The target was the electron transport protein SCO1/SenC from Rhodobacterales.

Target sequence: MRRLIAPLIATLTLAAPVAAHDGAHAPAPPREVALAEEPLALPNLPVTDRHGMRGGFRDMVGGSSSVILSFSYTACESLCNVTNALLSVVDAGLEADPNAELRIVTVAIDARRDTPEALDAEAEALSASPHWLWLTGGARGTRPLLDLLRFPPAAIEDHDPVFLVGRPCRGRFTRIVGLPDPDRLIALAEAQPPCSG

Starting nanobody, numbered sequentially along the chain: EVKLVESGGGLVQPGGSLRLSCAASGFTVSDSGNGWYRQTPGKQRDLVADILPDGTTDYGDSVKGRFTISRDNTKNTVYLQMNSLKPEDTAVYYCAALVFSSLPLEYWGQGTQVTVSS

Here is the predicted structure of the unmutated complex.
């Protein structure tokens, strides 16, 4: 049974450095994550970025970029800090290797607190590169955008992190629930099928 | 290199007119989203007008009927015609572009001051 295997993964939680024999050849054990592929066409709903530029969501993300979508808000006291730290590592890798086909997108989930200025302050604190978009749907557009991305409206602090990884032209995304290692997230994004063919 | 250069700002009396120009290089304005934004000190940038590749335009509520965005594809230039100017229109006006590619990127000009005062 799949649930019986999941509890046994906890017994395989190895945080050992590379020095142990089998643990020496393995990095720290990955965090448990759930992956599922789903159909998803990115909506072109109105959004505003951290600099005040308005546009359609899909237009700003890009149709042919491989995209890591994340969800966050500036007042988060727990998982958002860890999520943004993970994405900072990913972003630094993108800036160092200018593959123009990969992008990080953070979608604001609390339009009342996450104004463009608040997003800009957070992005600046994280040294976010131009590959890392920070977008808000605003007071009227946030709920419809989150609904179309299937982000649940429940209490934000009680959620596992959610990522969506895909190439918008493909109309399919891998949903990740949990906090993957940065290298695993990058590898998944880089493995997304190309638009044509 | 993408570059946006604004011109045409200045001091004008209430009821007057100005035309702002945004000369673009490094991309084709007819293939991008282009717009004018304005900012007063201590406030976020506000949309004044934009124009999409298909020619669709949008305007901020406070400027509808007074301002007109247009482009001249042969000069690769975007214009903002500002009529019936009011003191409330006083701001720094920025030309902006969303250049559509596999990795769309935003670009901003340095801004041009418009002051409406007697």
């Amino acid at each position: 049974m799949r649930r019986l295997i999941a509890p046994l993964i906890a017994t395989l939680t190895l945080a050992a450095p590379v020095a142990a024999h089998d643990g020496a050849h393995a990095p720290a054990p990955p965090r448990e994550v759930a992956l599922a592929e789903e159909p998803l066409a990115l909506p072109n709903l109105p959004v505003t970025d951290r600099h005040g530029m308005r546009g359609g969501f899909r237009d700003m993300v890009g149709g042919s970029s491989s995209v890591i979508l994340s969800f966050s808000y500036t007042a988060c006291e727990s998982l958002c800090n860890v999520t943004n730290a993970l994405l900072s590592v990913v972003d630094a890798g993108l800036e160092a290797d200018p593959n123009a086909e990969l992008r990080i997108v953070t979608v604001a989930i609390d339009a009342r607190r996450d104004t463009p200025e608040a997003l800009d302050a957070e992005a600046e604190a994280l040294s976010a590169s131009p590959h890392w978009l920070w977008l808000t749907g605003g007071a009227r557009g946030t709920r419809p955008l989150l609904d179309l991305l299937r982000f649940p409206p429940a209490a934000i602090e009680d959620h596992d992190p959610v990522f969506l990884v895909g190439r918008p032209c493909r109309g399919r995304f891998t949903r990740i629930v949990g906090l993957p290692d940065p290298d695993r997230l990058i590898a998944l994004a880089e493995a997304q099928p190309p638009c044509s063919g | 290199e993408v570059k946006l250069v604004e011109s045409g700002g200045g001091l004008v009396q209430p009821g007057g007119s100005l035309r702002l120009s945004c000369a673009a290089s490094g991309f084709t304005v007819s293939d991008s989203g282009n717009g004018w934004y304005r900012q007063t000190p201590g406030k976020q940038r506000d949309l004044v007008a934009d124009i999409l590749p298909d020619g669709t335009t949008d305007y901020g509520d406070s400027v509808k009927g007074r301002f007109t965005i247009s482009r001249d594809n042969t000069k690769n230039t975007v214009y903002l015609q500002m009529n019936s100017l009011k003191p409330e229109d006083t701001a720094v006006y920025y030309c902006a572009a969303l250049v559509f590619s596999s990795l769309p990127l935003e670009y901003w000009g340095q801004g041009t001051q418009v002051t409406v005062s007697s």

All structures and binding effects described here come from computation rather than experiment.

## Candidate 1: F100Y

F100Y, in CDR3, was predicted to stabilize the complex and entered the parent sequence. The phenylalanine had rested against target D59. Tyrosine kept that contact, reached target M60 and made a backbone hydrogen bond to target R103, although framework L47 lost contact with target R54. The gain may have reflected a better-seated loop, since the new bond did not involve the hydroxyl.

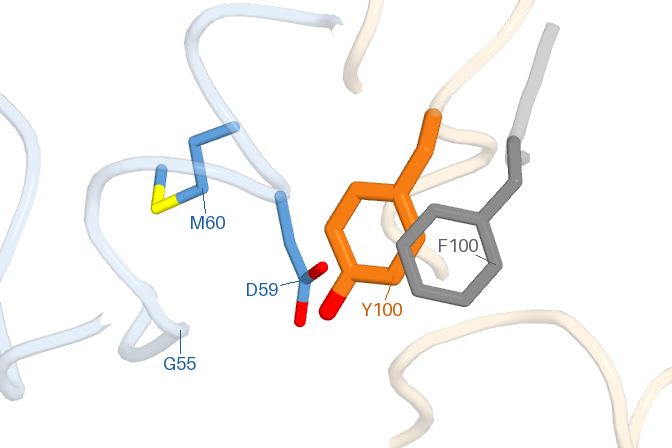
F100Y beside target G55, D59 and M60, with the old side chain gray, the new one orange and target residues blue. In every panel, a dashed line is a polar contact in that particular model; the text goes by what most predictions agree on, which may be fewer bonds.

## Candidate 2: L98F

With L98F in CDR3, the modelled interaction got much weaker. Leucine had lain against target M53 and M60, whereas the mutant could not be placed reliably. These methionines probably suited an aliphatic side chain and left too little room for a rigid ring.

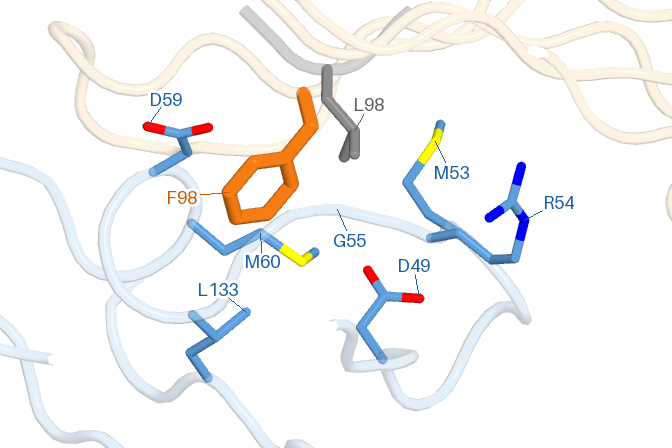
L98F among target M53, M60 and L133.

## Candidate 3: L105I

The CDR3 mutation L105I gave a far poorer predicted binder. Leucine had made hydrophobic contacts with target M60 and L133, and no convincing binding mode emerged with isoleucine. Because the two are isomers, shape was the likely cause: isoleucine branches closer to the backbone.

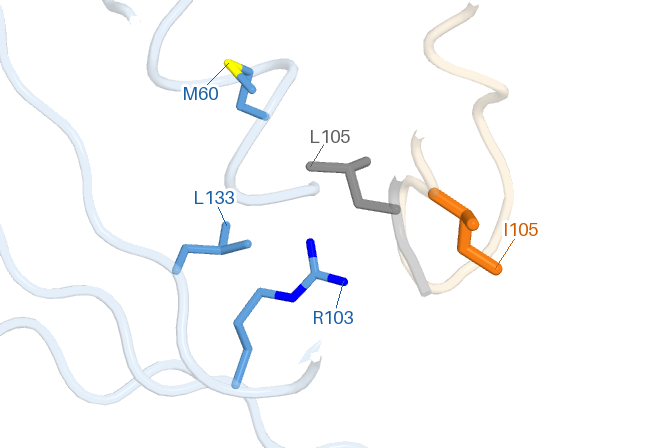
L105I with target M60, R103 and L133.

## Candidate 4: E106Y

E106Y, also in CDR3, was predicted to be severely damaging. Glutamate had touched target H51 and M53 and hydrogen-bonded to the histidine, while sitting near the like charge of target D49. Tyrosine removed that repulsion, yet the complex became uncertain, perhaps because the ring fitted poorly.

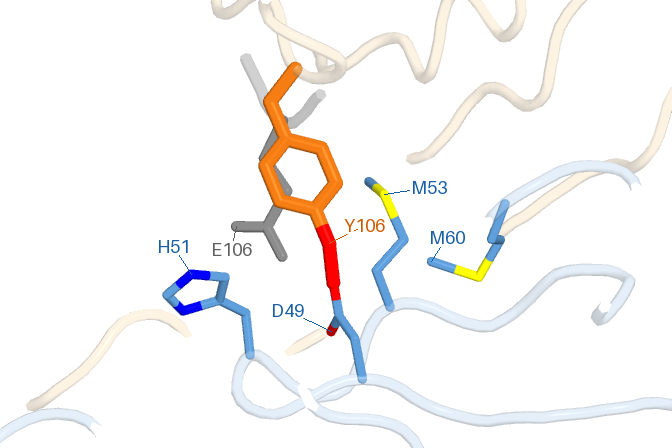
E106Y near target D49, H51 and M53.

## Candidate 5: D58W/E106H

Together, D58W/E106H were predicted to destabilize the complex greatly. In CDR2, D58 had formed a salt bridge with target R54, which tryptophan could not replace, while histidine put another ring at the position facing target H51. No dependable structure resulted, and either mutation could have been responsible.

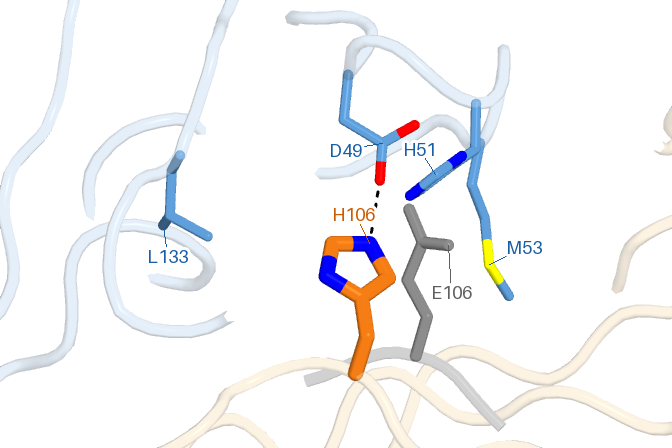
E106H alongside target D49, H51 and M53.

## Candidate 6: T56D/L98F/Y100L/E106R

T56D/L98F/Y100L/E106R made a much poorer predicted binder, with no well-defined placement. T56 in CDR2 had lacked a steady partner, but the three CDR3 residues had covered target H51, M53, D59 and M60. L98F had been very damaging alone and might have sufficed to explain the loss.

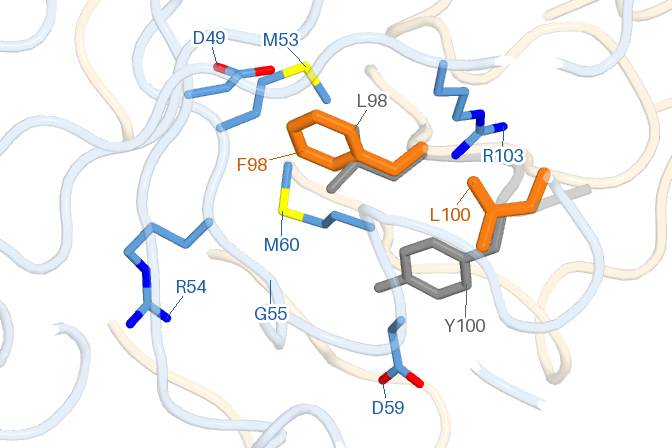
Y100L and L98F overlaid on the earlier design's pose, near target M53, D59 and M60.

## Candidate 7: L52M/L103W

L52M/L103W strengthened the modelled interaction, and both mutations joined the parent sequence. In CDR2, L52 had only grazed target R54 and G55, whereas methionine settled against G55. In CDR3, L103 had touched target H131; the larger indole spread over target R103, H131 and L133 and hydrogen-bonded to the H131 backbone.

Binder P104 also gained contact with target H131, while binder Y100 and S102 lost their backbone hydrogen bonds to target R103. The added contacts apparently outweighed those losses.

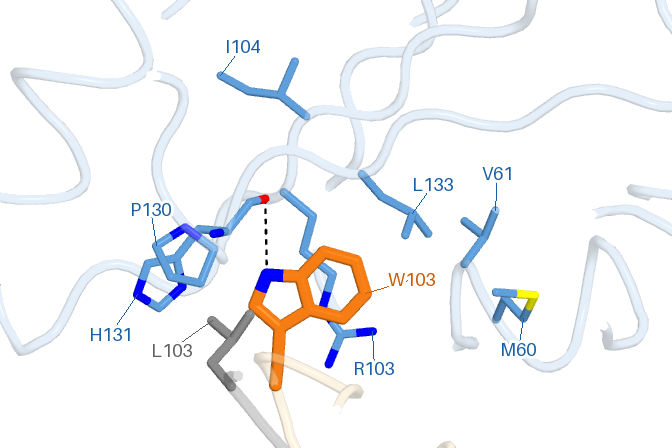
L103W with target R103, H131 and L133.

## Candidate 8: D58G/Y100L/W103R/E106L

The combination D58G/Y100L/W103R/E106L was predicted to be highly damaging. Glycine gave up the salt bridge to target R54, and L100 kept target D59 but lost M60. The binder's new arginine hydrogen-bonded to target H131 and the A100 backbone, but brought its positive charge close to the target's own R103. L106 retained packing against target H51, without the hydrogen bond or the M53 contact.

The nanobody shifted, and new hydrogen bonds from framework Y37 and Q44 evidently did not compensate. No single mutation could be blamed.

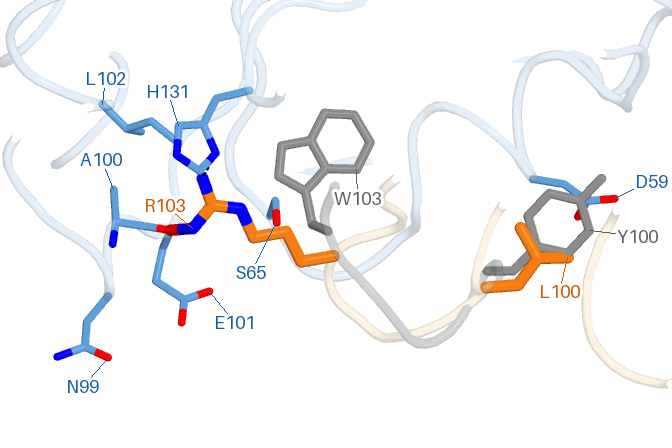
W103R and Y100L near target D59, A100 and H131.

## Candidate 9: W103L

The reversion W103L weakened the modelled interaction, so the parent sequence kept tryptophan. Leucine only brushed target A100, R103, P130 and H131 and could not supply the indole's hydrogen bond. Binder S102 regained its bond to target R103, but binder P104 lost target H131. This isolated a predicted benefit of tryptophan in this background.

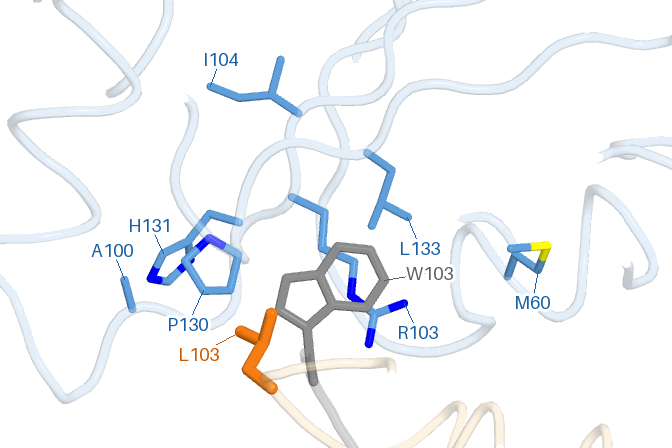
W103L among target A100, R103, P130 and H131.

## Candidate 10: G33N/T56D/W103L/E106M

G33N/T56D/W103L/E106M made a far better predicted binder and became the parent sequence. Two positions without steady contacts joined the interface: N33 in CDR1 lay against target M53 and hydrogen-bonded to the R54 backbone, and D56 in CDR2 formed a salt bridge with that arginine. M106 kept contact with target H51 and M53, giving up a hydrogen bond but removing the negative charge near target D49. L103 still met target R103 and H131, though it lost L133 and the indole's bond.

The nanobody shifted, with framework Y37 and Q44 gaining hydrogen bonds to the backbones of target H51 and E117, respectively, while some packing against target M53 and M60 disappeared. Since W103L alone had been unfavorable, the gain probably arose among the other three mutations, in unknown shares.

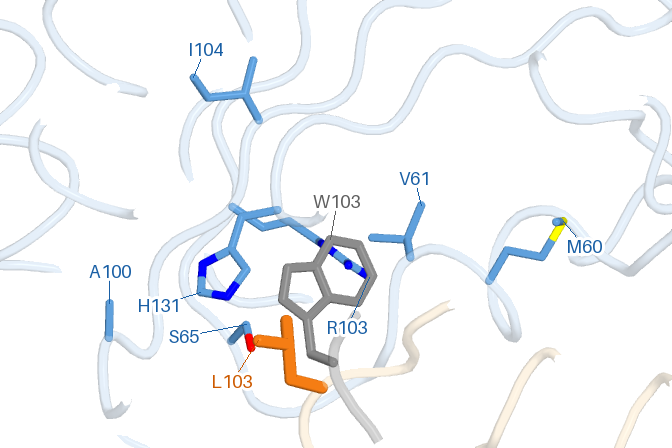
W103L beside target V61, R103 and H131.

## Candidate 11: D58N/Y100L

With D58N/Y100L, the modelled interaction became much weaker. D58 had by then only skimmed target R54, and asparagine packed against it; leucine, like tyrosine, touched target D59. Binder L47 and L103 lost target G52 and H131, respectively, while Y37 gained contacts with target M53. These modest changes did not explain so large a loss.

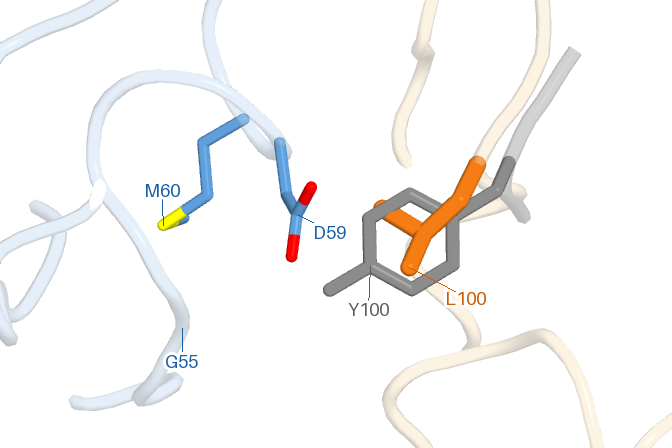
Y100L next to target G55, D59 and M60.

## Candidate 12: N34M/Y100L/L103Y/L105E

N34M/Y100L/L103Y/L105E was predicted to destabilize the complex severely, leaving its geometry unresolved. N34 in CDR1 had scarcely reached target M53, while the three CDR3 residues had contacted target D59, R103, P130 and H131. Placing a charge at binder position 105, earlier sensitive even to isoleucine, was one plausible cause among several.

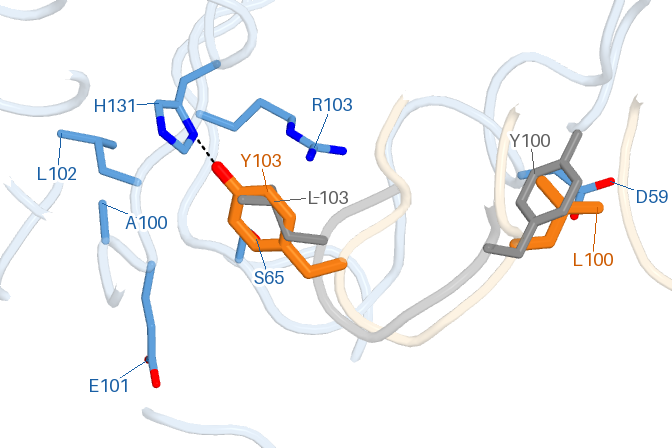
L103Y and Y100L with target D59, R103 and H131.

## Candidate 13: M52Y/Y100N/S102Y/P104E

The candidate carrying M52Y/Y100N/S102Y/P104E was a far poorer predicted binder, without a trustworthy orientation. M52 and Y100 had leaned on target R54 and D59, respectively, and the S102 backbone had hydrogen-bonded to target S64. P104 had nestled against target M60, V61 and G62, its backbone bonded to target R103. With so much altered, the cause could not be assigned.

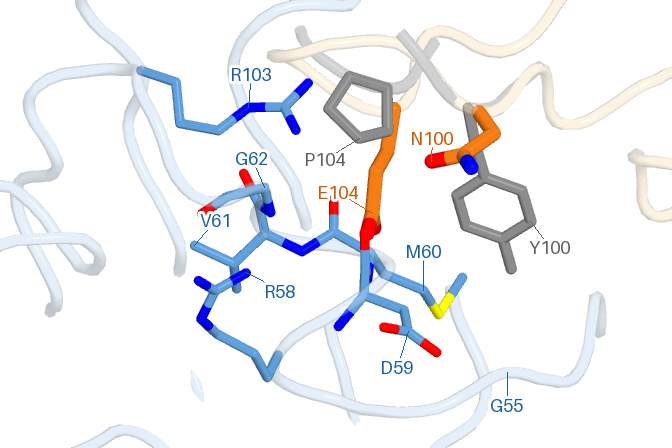
P104E and Y100N superimposed on the earlier design's pose, near target D59, M60, V61 and G62.

## Candidate 14: D50W/P104E

D50W/P104E was predicted to be strongly damaging, and no credible complex emerged. Tryptophan removed the CDR2 carboxylate that had paired with target R54, while glutamate replaced the compact proline beside target M60 and V61 with a flexible, charged chain. Either change could have been costly.

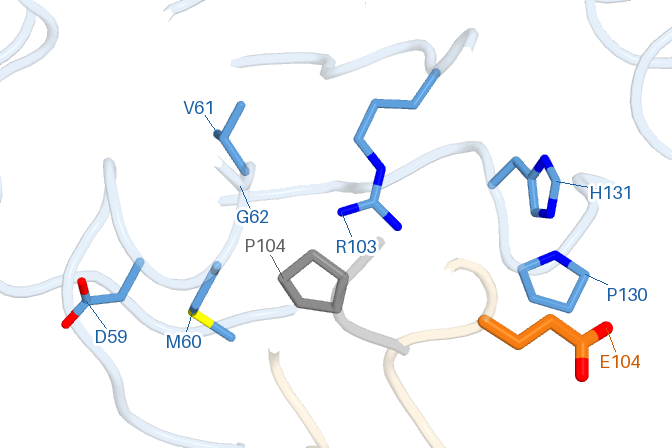
P104E laid onto the earlier design's pose, with target M60, V61, G62 and R103.

## Candidate 15: P104L

P104L alone made the modelled interaction far weaker, and the parent sequence kept proline. The snug fit against target M60, V61 and G62 gave way to an uncertain placement. Since leucine is also nonpolar, proline's compact ring or its restraint of the CDR3 backbone probably mattered more than hydrophobicity.

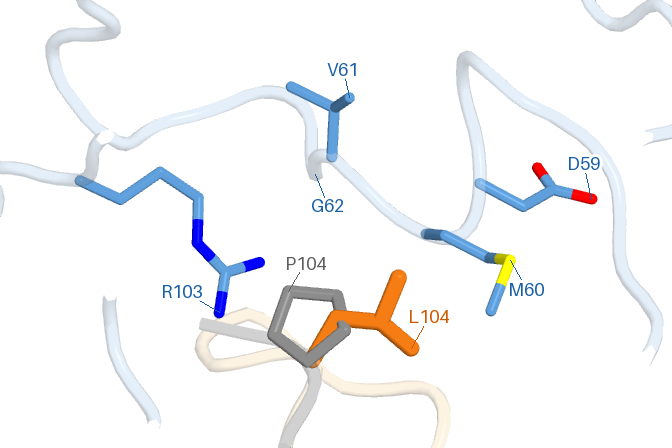
P104L overlaid on the earlier design's pose, beside target M60, V61 and G62.

## The resulting design

Candidate 10 was the best overall and a far better predicted binder than the start. It carried G33N/L52M/T56D/F100Y/E106M, with position 103 back at leucine.

Final sequence: EVKLVESGGGLVQPGGSLRLSCAASGFTVSDSNNGWYRQTPGKQRDLVADIMPDGDTDYGDSVKGRFTISRDNTKNTVYLQMNSLKPEDTAVYYCAALVYSSLPLMYWGQGTQVTVSS

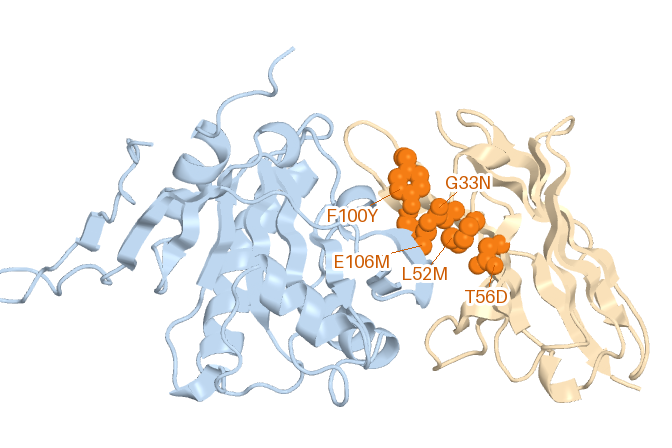
The whole final complex, with the target pale blue, the binder pale orange and side chains that differ from the start as orange spheres.

The predictions favored a binder that surrounded target R54 with carboxylates at positions 50 and 56, a methionine at 52 and an asparagine at 33 to engage its backbone. In CDR3 they favored leucines at 98 and 105, tyrosine at 100 and proline at 104, covering target D59 to G62 and P130. Flexible, neutral methionine at 106 appeared to suit target H51 and M53, though it was never tested alone. At binder position 103, tryptophan won the direct comparison, but leucine served in the best design. Framework Y37, Q44, L47 and W108 completed the interface.

The predictions argued against aromatic rings at 98 or 106, isoleucine at 105 and replacement of P104. Removing the binder's D50, D58 or Y100 also accompanied large predicted losses, but those changes were tried only in combinations.